# Fitting a nanobody to a greasy, charged surface

How do you grip a surface where oily side chains sit among charged ones? Covering the oily parts releases water, which is favorable, but covering a charge is costly unless the binder supplies a partner for it. This site poses both problems, spread over helices, strands and a loop.

The target is a CXXX repeat peptide modification system protein from Clostridium, possibly just one domain of it. The binder is a nanobody, with binding loops called CDR1, CDR2 and CDR3. All structures and binding effects here are computed, not measured.

Target: MLGVLKVFKEKLGNLKLNEREEILMLLERKWALEELMDALDSQPYSDEEKKDLHIRIVADLEKNQVAYKKWMSDITEKYHWKIGDEARCKIDFNTSEIFIVQQSE

Starting nanobody: QVQLVESGGGLVQAGGSLRLSCAASESILSFNAIGWFRQAPGPEREFVATIVIVRGRTYYRNSVKGRFTISRDNAKNTVYLQMNNMKPEDTAVYYCAAVRWLSMDLKKGYDYWGQGTQVTVSS

Predicted structure:
Amino acid sequence: MLGVLKVFKEKLGNLKLNEREEILMLLERKWALEELMDALDSQPYSDEEKKDLHIRIVADLEKNQVAYKKWMSDITEKYHWKIGDEARCKIDFNTSEIFIVQQSE
Amino acid sequence: QVQLVESGGGLVQAGGSLRLSCAASESILSFNAIGWFRQAPGPEREFVATIVIVRGRTYYRNSVKGRFTISRDNAKNTVYLQMNNMKPEDTAVYYCAAVRWLSMDLKKGYDYWGQGTQVTVSS
């Protein structure tokens, strides 16, 4: 077993239920929009319809990203958490815990 | 130690069906997502389908939508991939994968992987 599978984590705290639900909705919306984007070429849309839908999906993804960044900023300010690299920030949706995770080699 | 064991692979004629099973060594409720990836010769391992455990929401690669269905049986700690109307391009080794903690990218960061099961679709 590779040692790089060990994960070093620092628990920042617990999200309240409404905070967890807010971020989960943003993630689910992102995933649904990506699914829709991937599906554009397989649907019987005209070229013009595909172009219009693509533009709308990209705009909604950008709006969702802005909302995600605002959520992250609000939660870190509220609890005084230090989150440097957002890519290392993980959430356990079963326990509502939020972590910073690093993988050591 | 988490173990994921795939079963149900084999040879099928184009248009046929197979059902893959992924048995987990612990409760699937301990994962935030569990799903299926596949690898054919040449291309990289690709996302097929996943289920996000907390709400049971399912997500699919576009090319399998309407043909494949991911489902779960919590009591058996098992996730299934029902594959219908199969095509030669579905030929691959299919892997079960799970992640304990989600991030923004549902298709990446899976930590636990099975050994894979071969699926071959003849024309």
């Amino acid at each position: 077993m590779l040692g790089v599978l060990k994960v070093f984590k620092e628990k920042l705290g617990n999200l309240k239920l409404n905070e967890r639900e807010e971020i989960l909705m943003l993630l689910e919306r992102k995933w649904a929009l990506e699914e829709l984007m991937d599906a554009l070429d397989s649907q019987p849309y005209s070229d013009e319809e595909k172009k219009d839908l693509h533009i709308r999906i990209v705009a909604d993804l950008e709006k969702n990203q802005v909302a995600y960044k605002k959520w992250m900023s609000d939660i870190t300010e509220k609890y005084h958490w230090k989150i440097g690299d957002e890519a290392r920030c993980k959430i356990d949706f079963n326990t509502s815990e939020i972590f910073i995770v690093q993988q050591s080699e | 130690q988490v173990q994921l064991v795939e079963s149900g692979g084999g040879l099928v004629q184009a248009g046929g069906s197979l059902r893959l099973s992924c048995a987990a060594s612990e409760s699937i409720l301990s994962f935030n997502a569990i799903g299926w990836f596949r690898q054919a010769p040449g291309p990289e391992r690709e996302f097929v389908a996943t289920i996000v455990i907390v709400r049971g929401r399912t997500y699919y690669r576009n090319s399998v939508k309407g043909r494949f269905t991911i489902s779960r049986d919590n009591a058996k700690n098992t996730v299934y991939l029902q594959m219908n109307n199969m095509k030669p391009e579905d030929t691959a080794v299919y892997y079960c994968a799970a992640v304990r903690w989600l991030s923004m990218d549902l298709k990446k960061g899976y930590d636990y992987w099975g050994q894979g099961t071969q699926v071959t679709v003849s024309s």

Residues are numbered sequentially along each chain, without an antibody numbering scheme. Each variant adds one mutation to the best design so far and is compared with it.

## 1. Does Y59V make the nanobody stick better?

No, predicted binding gets worse. The binder's Y59, in CDR2, rests against W31 on a target helix. With valine, no reliable bound arrangement emerges, perhaps because a short branch cannot replace a broad aromatic ring.

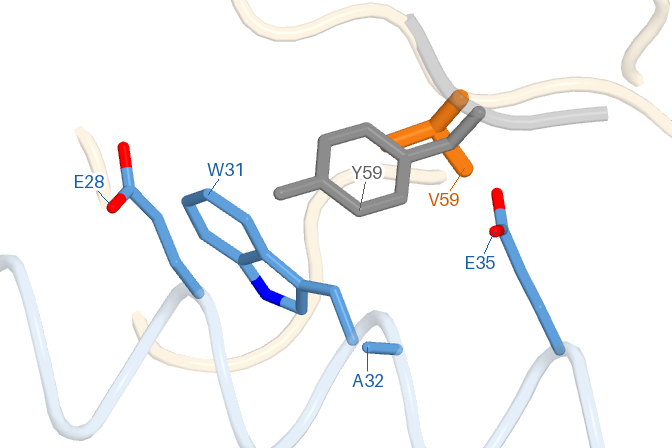
Y59V near target E28, W31, A32 and E35, with the old side chain gray, the new one orange and target residues blue. Here and below, any dashes link polar atoms that lie close in one sampled model; some don't hold up in repeat predictions, and the text doesn't count them.

## 2. Is L106K a neutral change?

No, it is predicted to be highly detrimental. L106, in CDR3, also leans on the target's W31, and the lysine variant has no convincing placement. A charge is probably a poor substitute for leucine's compact, oily end.

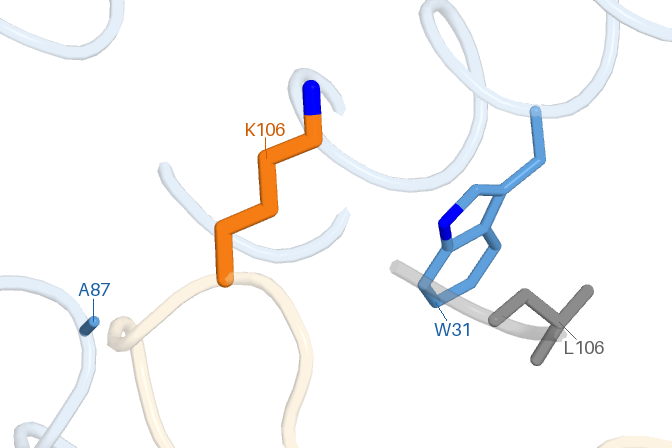
L106K laid onto the earlier design's pose, with target W31 and A87.

## 3. Does L106Q raise binding?

It doesn't; computed binding falls sharply. Glutamine is uncharged, yet replacing the leucine against target W31 again leaves the complex uncertain. Polarity alone may be enough to upset this spot.

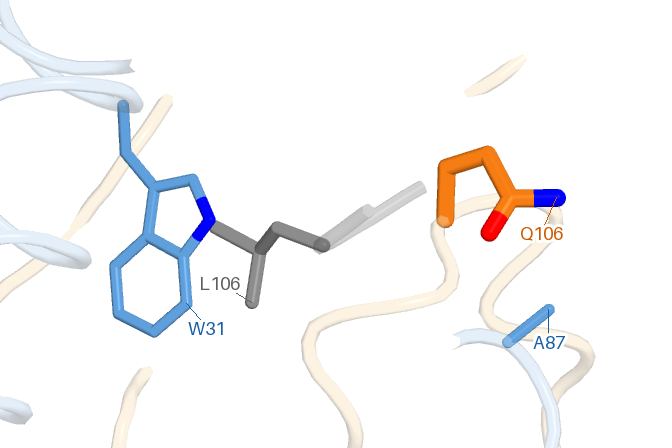
L106Q laid onto the earlier design's pose, with target W31 and A87.

## 4. Does L29N hold the target more firmly?

Yes, more firmly in the prediction, so N29 is carried forward. This CDR1 residue makes a backbone hydrogen bond to the target's loop residue N94 both before and after. The contacts don't explain the gain.

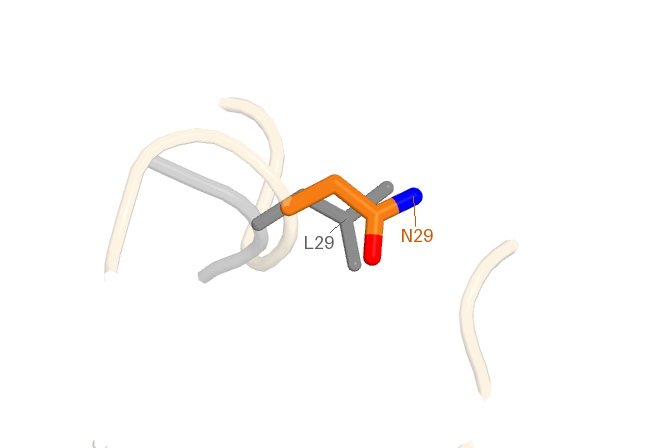
L29N, with no target residue close enough to draw.

## 5. Does M104V make the binder stick better?

No, modelled binding weakens. M104, in CDR3, lies against target L27, K30 and Y68 and makes backbone hydrogen bonds to K30 and W31. Valine keeps only the Y68 contact, and binder R57 stops packing against target E28. A short, branched side chain apparently lacks the reach.

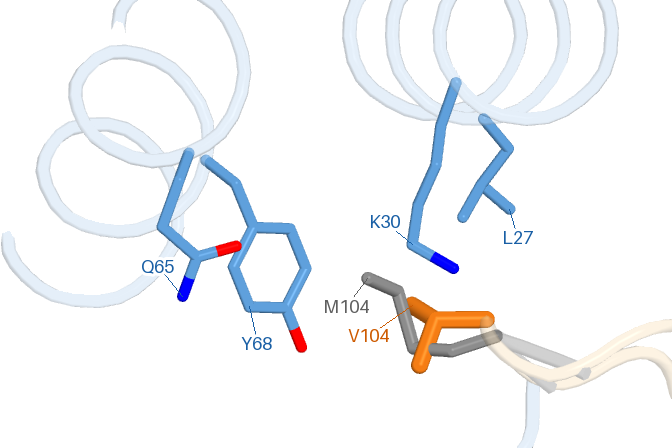
M104V among target L27, K30, Q65 and Y68.

## 6. Is L106M neutral for binding?

No, it is expected to be detrimental. Methionine only grazes the target's W31, where leucine sits snugly. Binder N32 gains contact with target F93, while binder R57 loses its packing on E28. Being oily seems to limit the damage relative to lysine or glutamine, but shape appears to matter too.

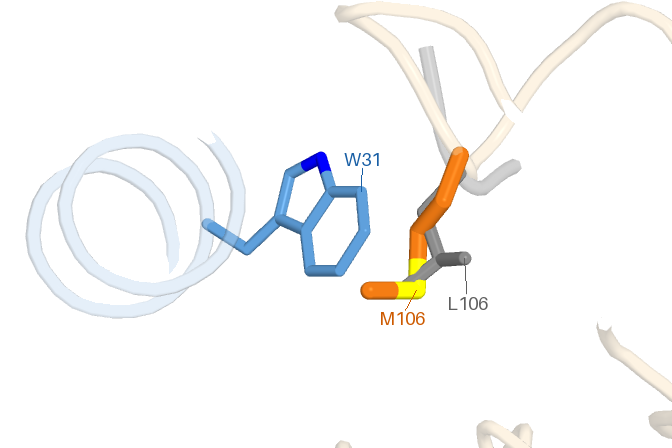
L106M beside target W31.

## 7. Does S103T raise binding?

It doesn't; predicted binding is about flat, and serine stays. In CDR3, S103 touches and hydrogen-bonds to K90 on a target strand. Threonine keeps the touch but loses the bond, while binder Y59 gains contact with target E35. These changes may offset each other.

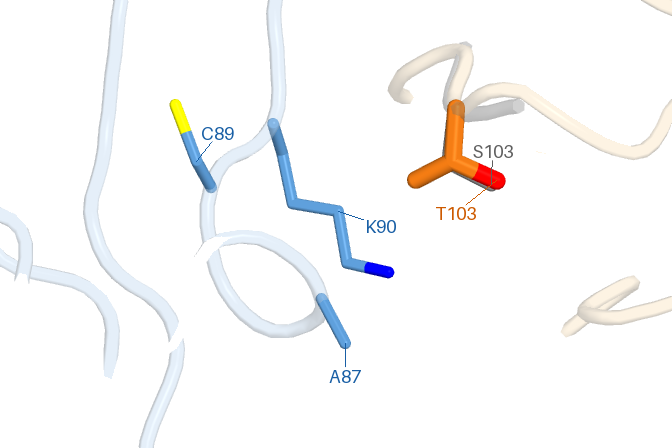
S103T near target A87, C89 and K90.

## 8. Does K107G leave the target more firmly bound?

No, far less firmly in the model. K107, in CDR3, forms a salt bridge with the target's D38, whereas glycine makes no lasting contact. Binder L102 picks up target W31, but M104 loses its backbone bond to that residue. The lost charge pair and a floppier loop could both contribute.

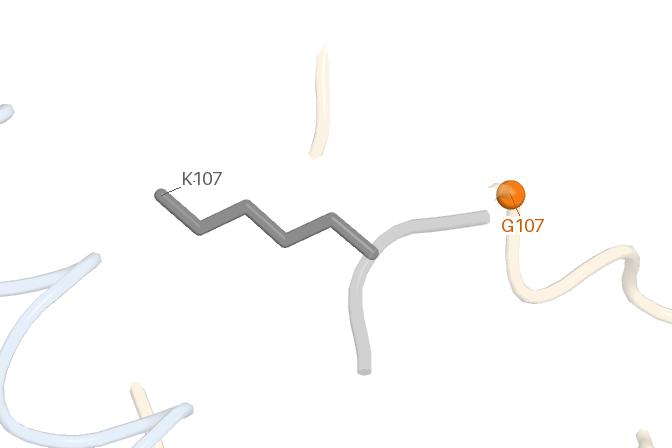
K107G, with the old binder laid onto the new pose and no target residue close enough to draw.

## 9. Does V54W help the nanobody stick?

No, predicted binding becomes much worse. V54, in CDR2, nestles against target L24 and F93. Tryptophan offers more oily surface, but the variant finds no dependable pose, suggesting there is too little room for it.

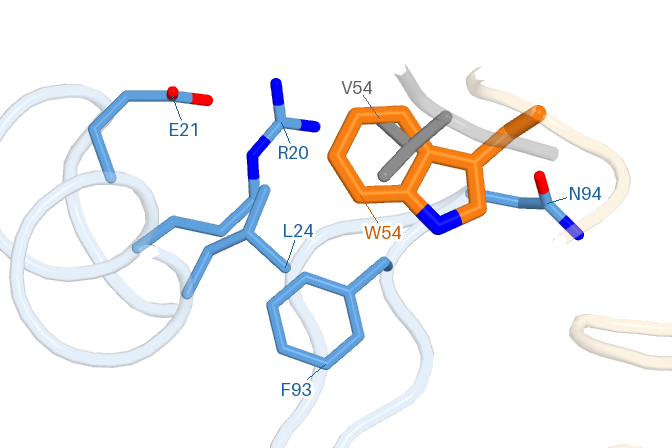
V54W near target R20, E21, L24, F93 and N94.

## 10. Is M104Q a neutral swap?

No, it brings a large predicted benefit, and Q104 is kept. Glutamine preserves methionine's packing against target L27, K30 and Y68 and its backbone bonds to K30 and W31, though binder S103 stops packing on target K90.

Unlike valine, glutamine has roughly methionine's reach, and its amide tip may suit the partly polar surroundings. That is an inference, since the nearly unchanged contacts don't account for so large a gain.

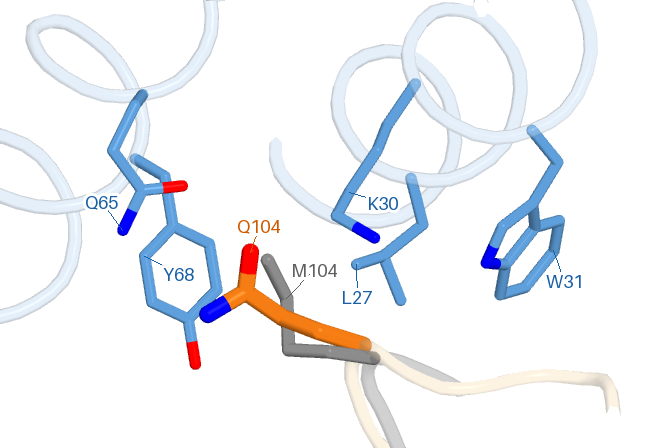
M104Q among target L27, K30, W31, Q65 and Y68.

## 11. Does R57S raise binding?

It doesn't; computed binding drops. R57, in CDR2, both lies against the target's E28 and forms a salt bridge with it. Serine hardly reaches E28, although binder L102 gains contact with target W31. Charge and bulk vanish together, so either could be responsible.

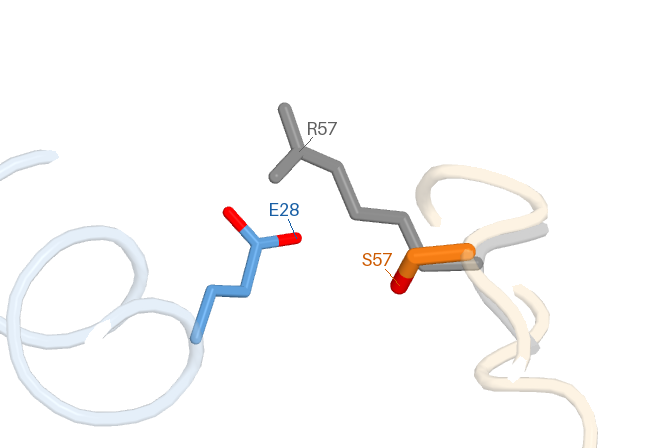
R57S beside target E28.

## 12. Does Y59N give a firmer hold?

No, the predicted hold is far weaker. Asparagine merely brushes target W31 and E35. Binder R57 now packs against W31 and loses its salt bridge with target E28. As with valine, the missing ring is a likely cause, here with effects on a neighbor.

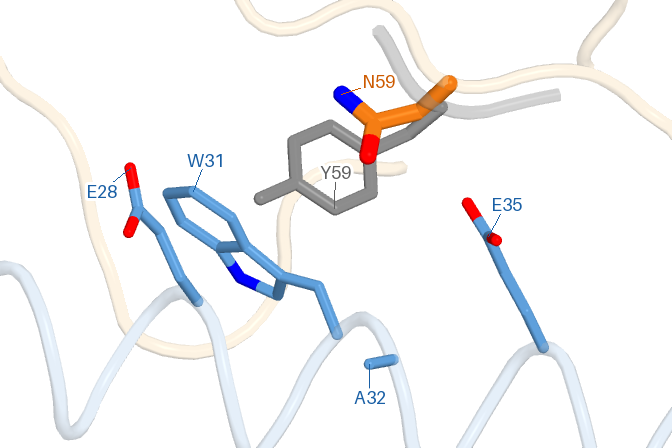
Y59N near target E28, W31, A32 and E35.

## 13. Does S30D make the binder stick better?

No, it is predicted to stick worse. Serine and aspartate at this CDR1 position both only skim the target's N94, so direct contacts offer no explanation. Repulsion from the acid-rich target is one possibility.

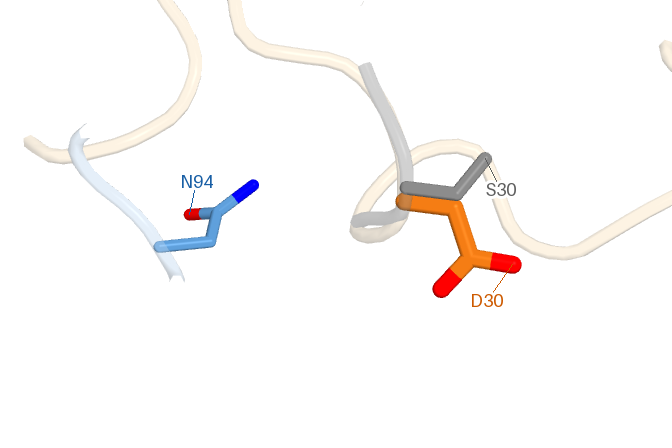
S30D beside target N94.

## 14. Is Y59K neutral as far as binding goes?

No, it is highly detrimental in the prediction. Lysine might seem suited to the nearby target acids, but with the tyrosine gone from target W31, no trustworthy pose appears. A positive charge seems unable to stand in for the ring.

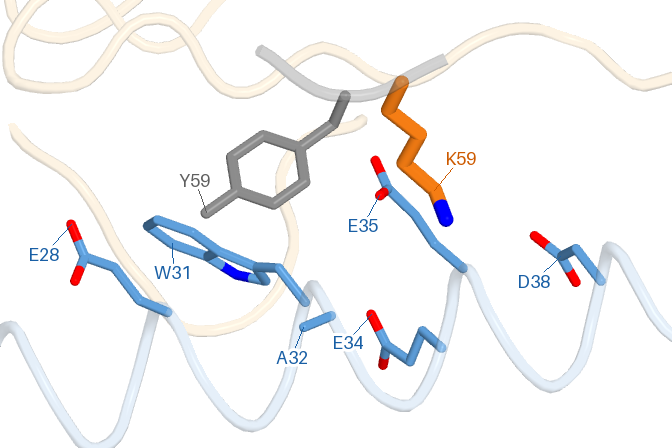
Y59K near target E28, W31, A32, E34, E35 and D38.

## 15. Does R57L raise binding?

It doesn't; modelled binding is roughly level, and arginine stays. Leucine gives up the salt bridge but still packs against the target's E28. Taken with the serine result, this suggests that covering E28 matters more here than pairing with its charge.

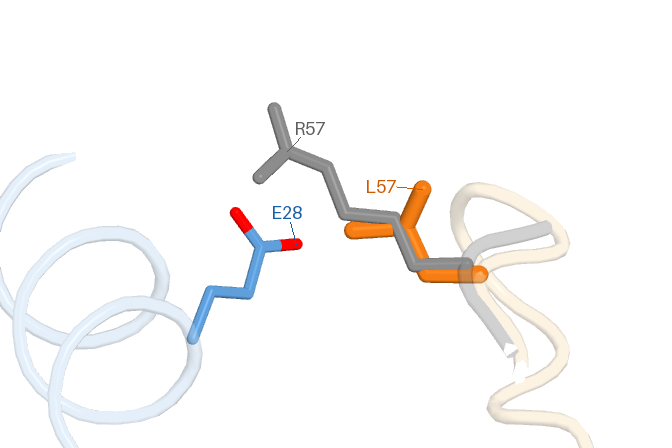
R57L beside target E28.

## 16. Does W101I leave the target more firmly bound?

No, far less firmly by prediction. The binder's W101, in CDR3, spreads across K9, K90, D92 and F99 on the target's strands. The isoleucine variant cannot be placed with confidence. It probably loses that coverage while offering the charged residues nothing in return.

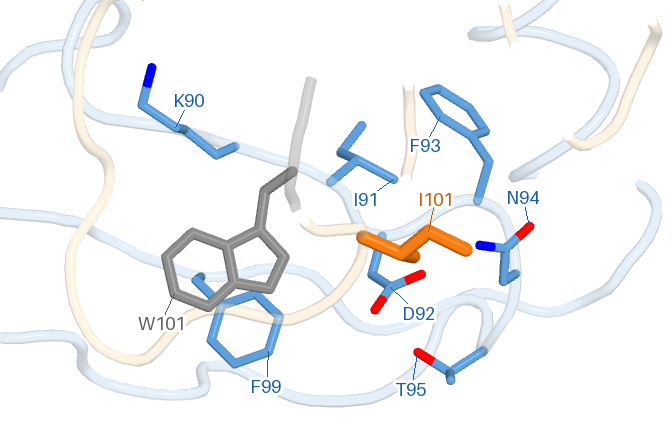
W101I laid onto the earlier design's pose, with target K90, I91, D92, F93, N94, F99 and T95.

## 17. Does W101E make the nanobody stick better?

Yes, predicted binding improves, and E101 is kept. Glutamate retains tryptophan's contacts with target K9, K90, D92 and F99, adds I91 and forms a salt bridge with K9. Binder L102 also gains contact with target W31. The charge pair plausibly explains why glutamate can replace the ring when isoleucine cannot.

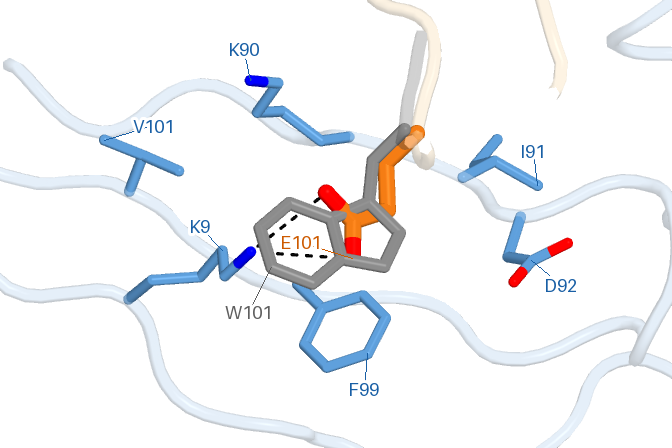
W101E among target K9, K90, I91, D92, F99 and V101.

## What this target wants

The best design overall combines L29N, M104Q and W101E. It is predicted to bind far better than the starting nanobody, with a confidently modelled interface.

Final nanobody: QVQLVESGGGLVQAGGSLRLSCAASESINSFNAIGWFRQAPGPEREFVATIVIVRGRTYYRNSVKGRFTISRDNAKNTVYLQMNNMKPEDTAVYYCAAVRELSQDLKKGYDYWGQGTQVTVSS

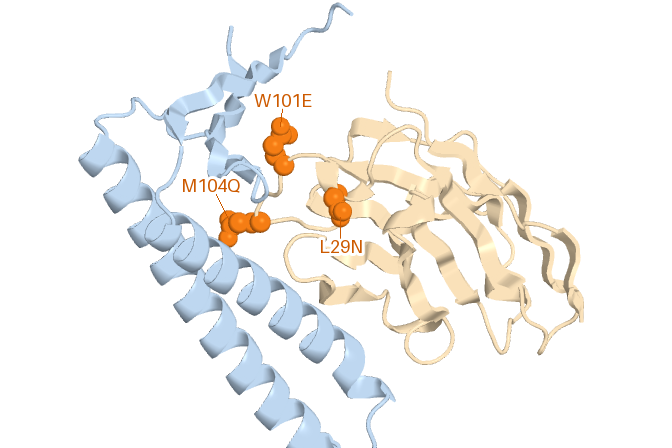
The final complex, with the target pale blue, the binder pale orange and side chains that differ from the start as orange spheres.

Around the target's W31, the predictions favor close nonpolar packing: an aromatic ring at binder position 59 and leucine at 106, joined in the final model by V52 and L102. Against target L24 and F93, they favor a compact valine at binder 54.

Elsewhere they favor well-placed polar groups. Binder Q104 reaches target L27, K30 and Y68, and in the final model also hydrogen-bonds to Q65. Binder E101 pairs with target K9, and binder K107 with target D38. Position 57 seems to need enough bulk to cover target E28, charged or not, and asparagine is preferred to leucine at 29 for reasons that remain unclear.

The final model also holds untested contacts, including salt bridges from binder R55 to target E21 and E28 and from binder K65 to target E35, and hydrogen bonds from binder N32 and L102 to the target's I91–F93 stretch.

The predictions argue against removing the ring at binder 59, putting polar residues or methionine at 106, crowding 54, shortening 57, 104 or 107, or placing isoleucine at 101 or aspartate at 30.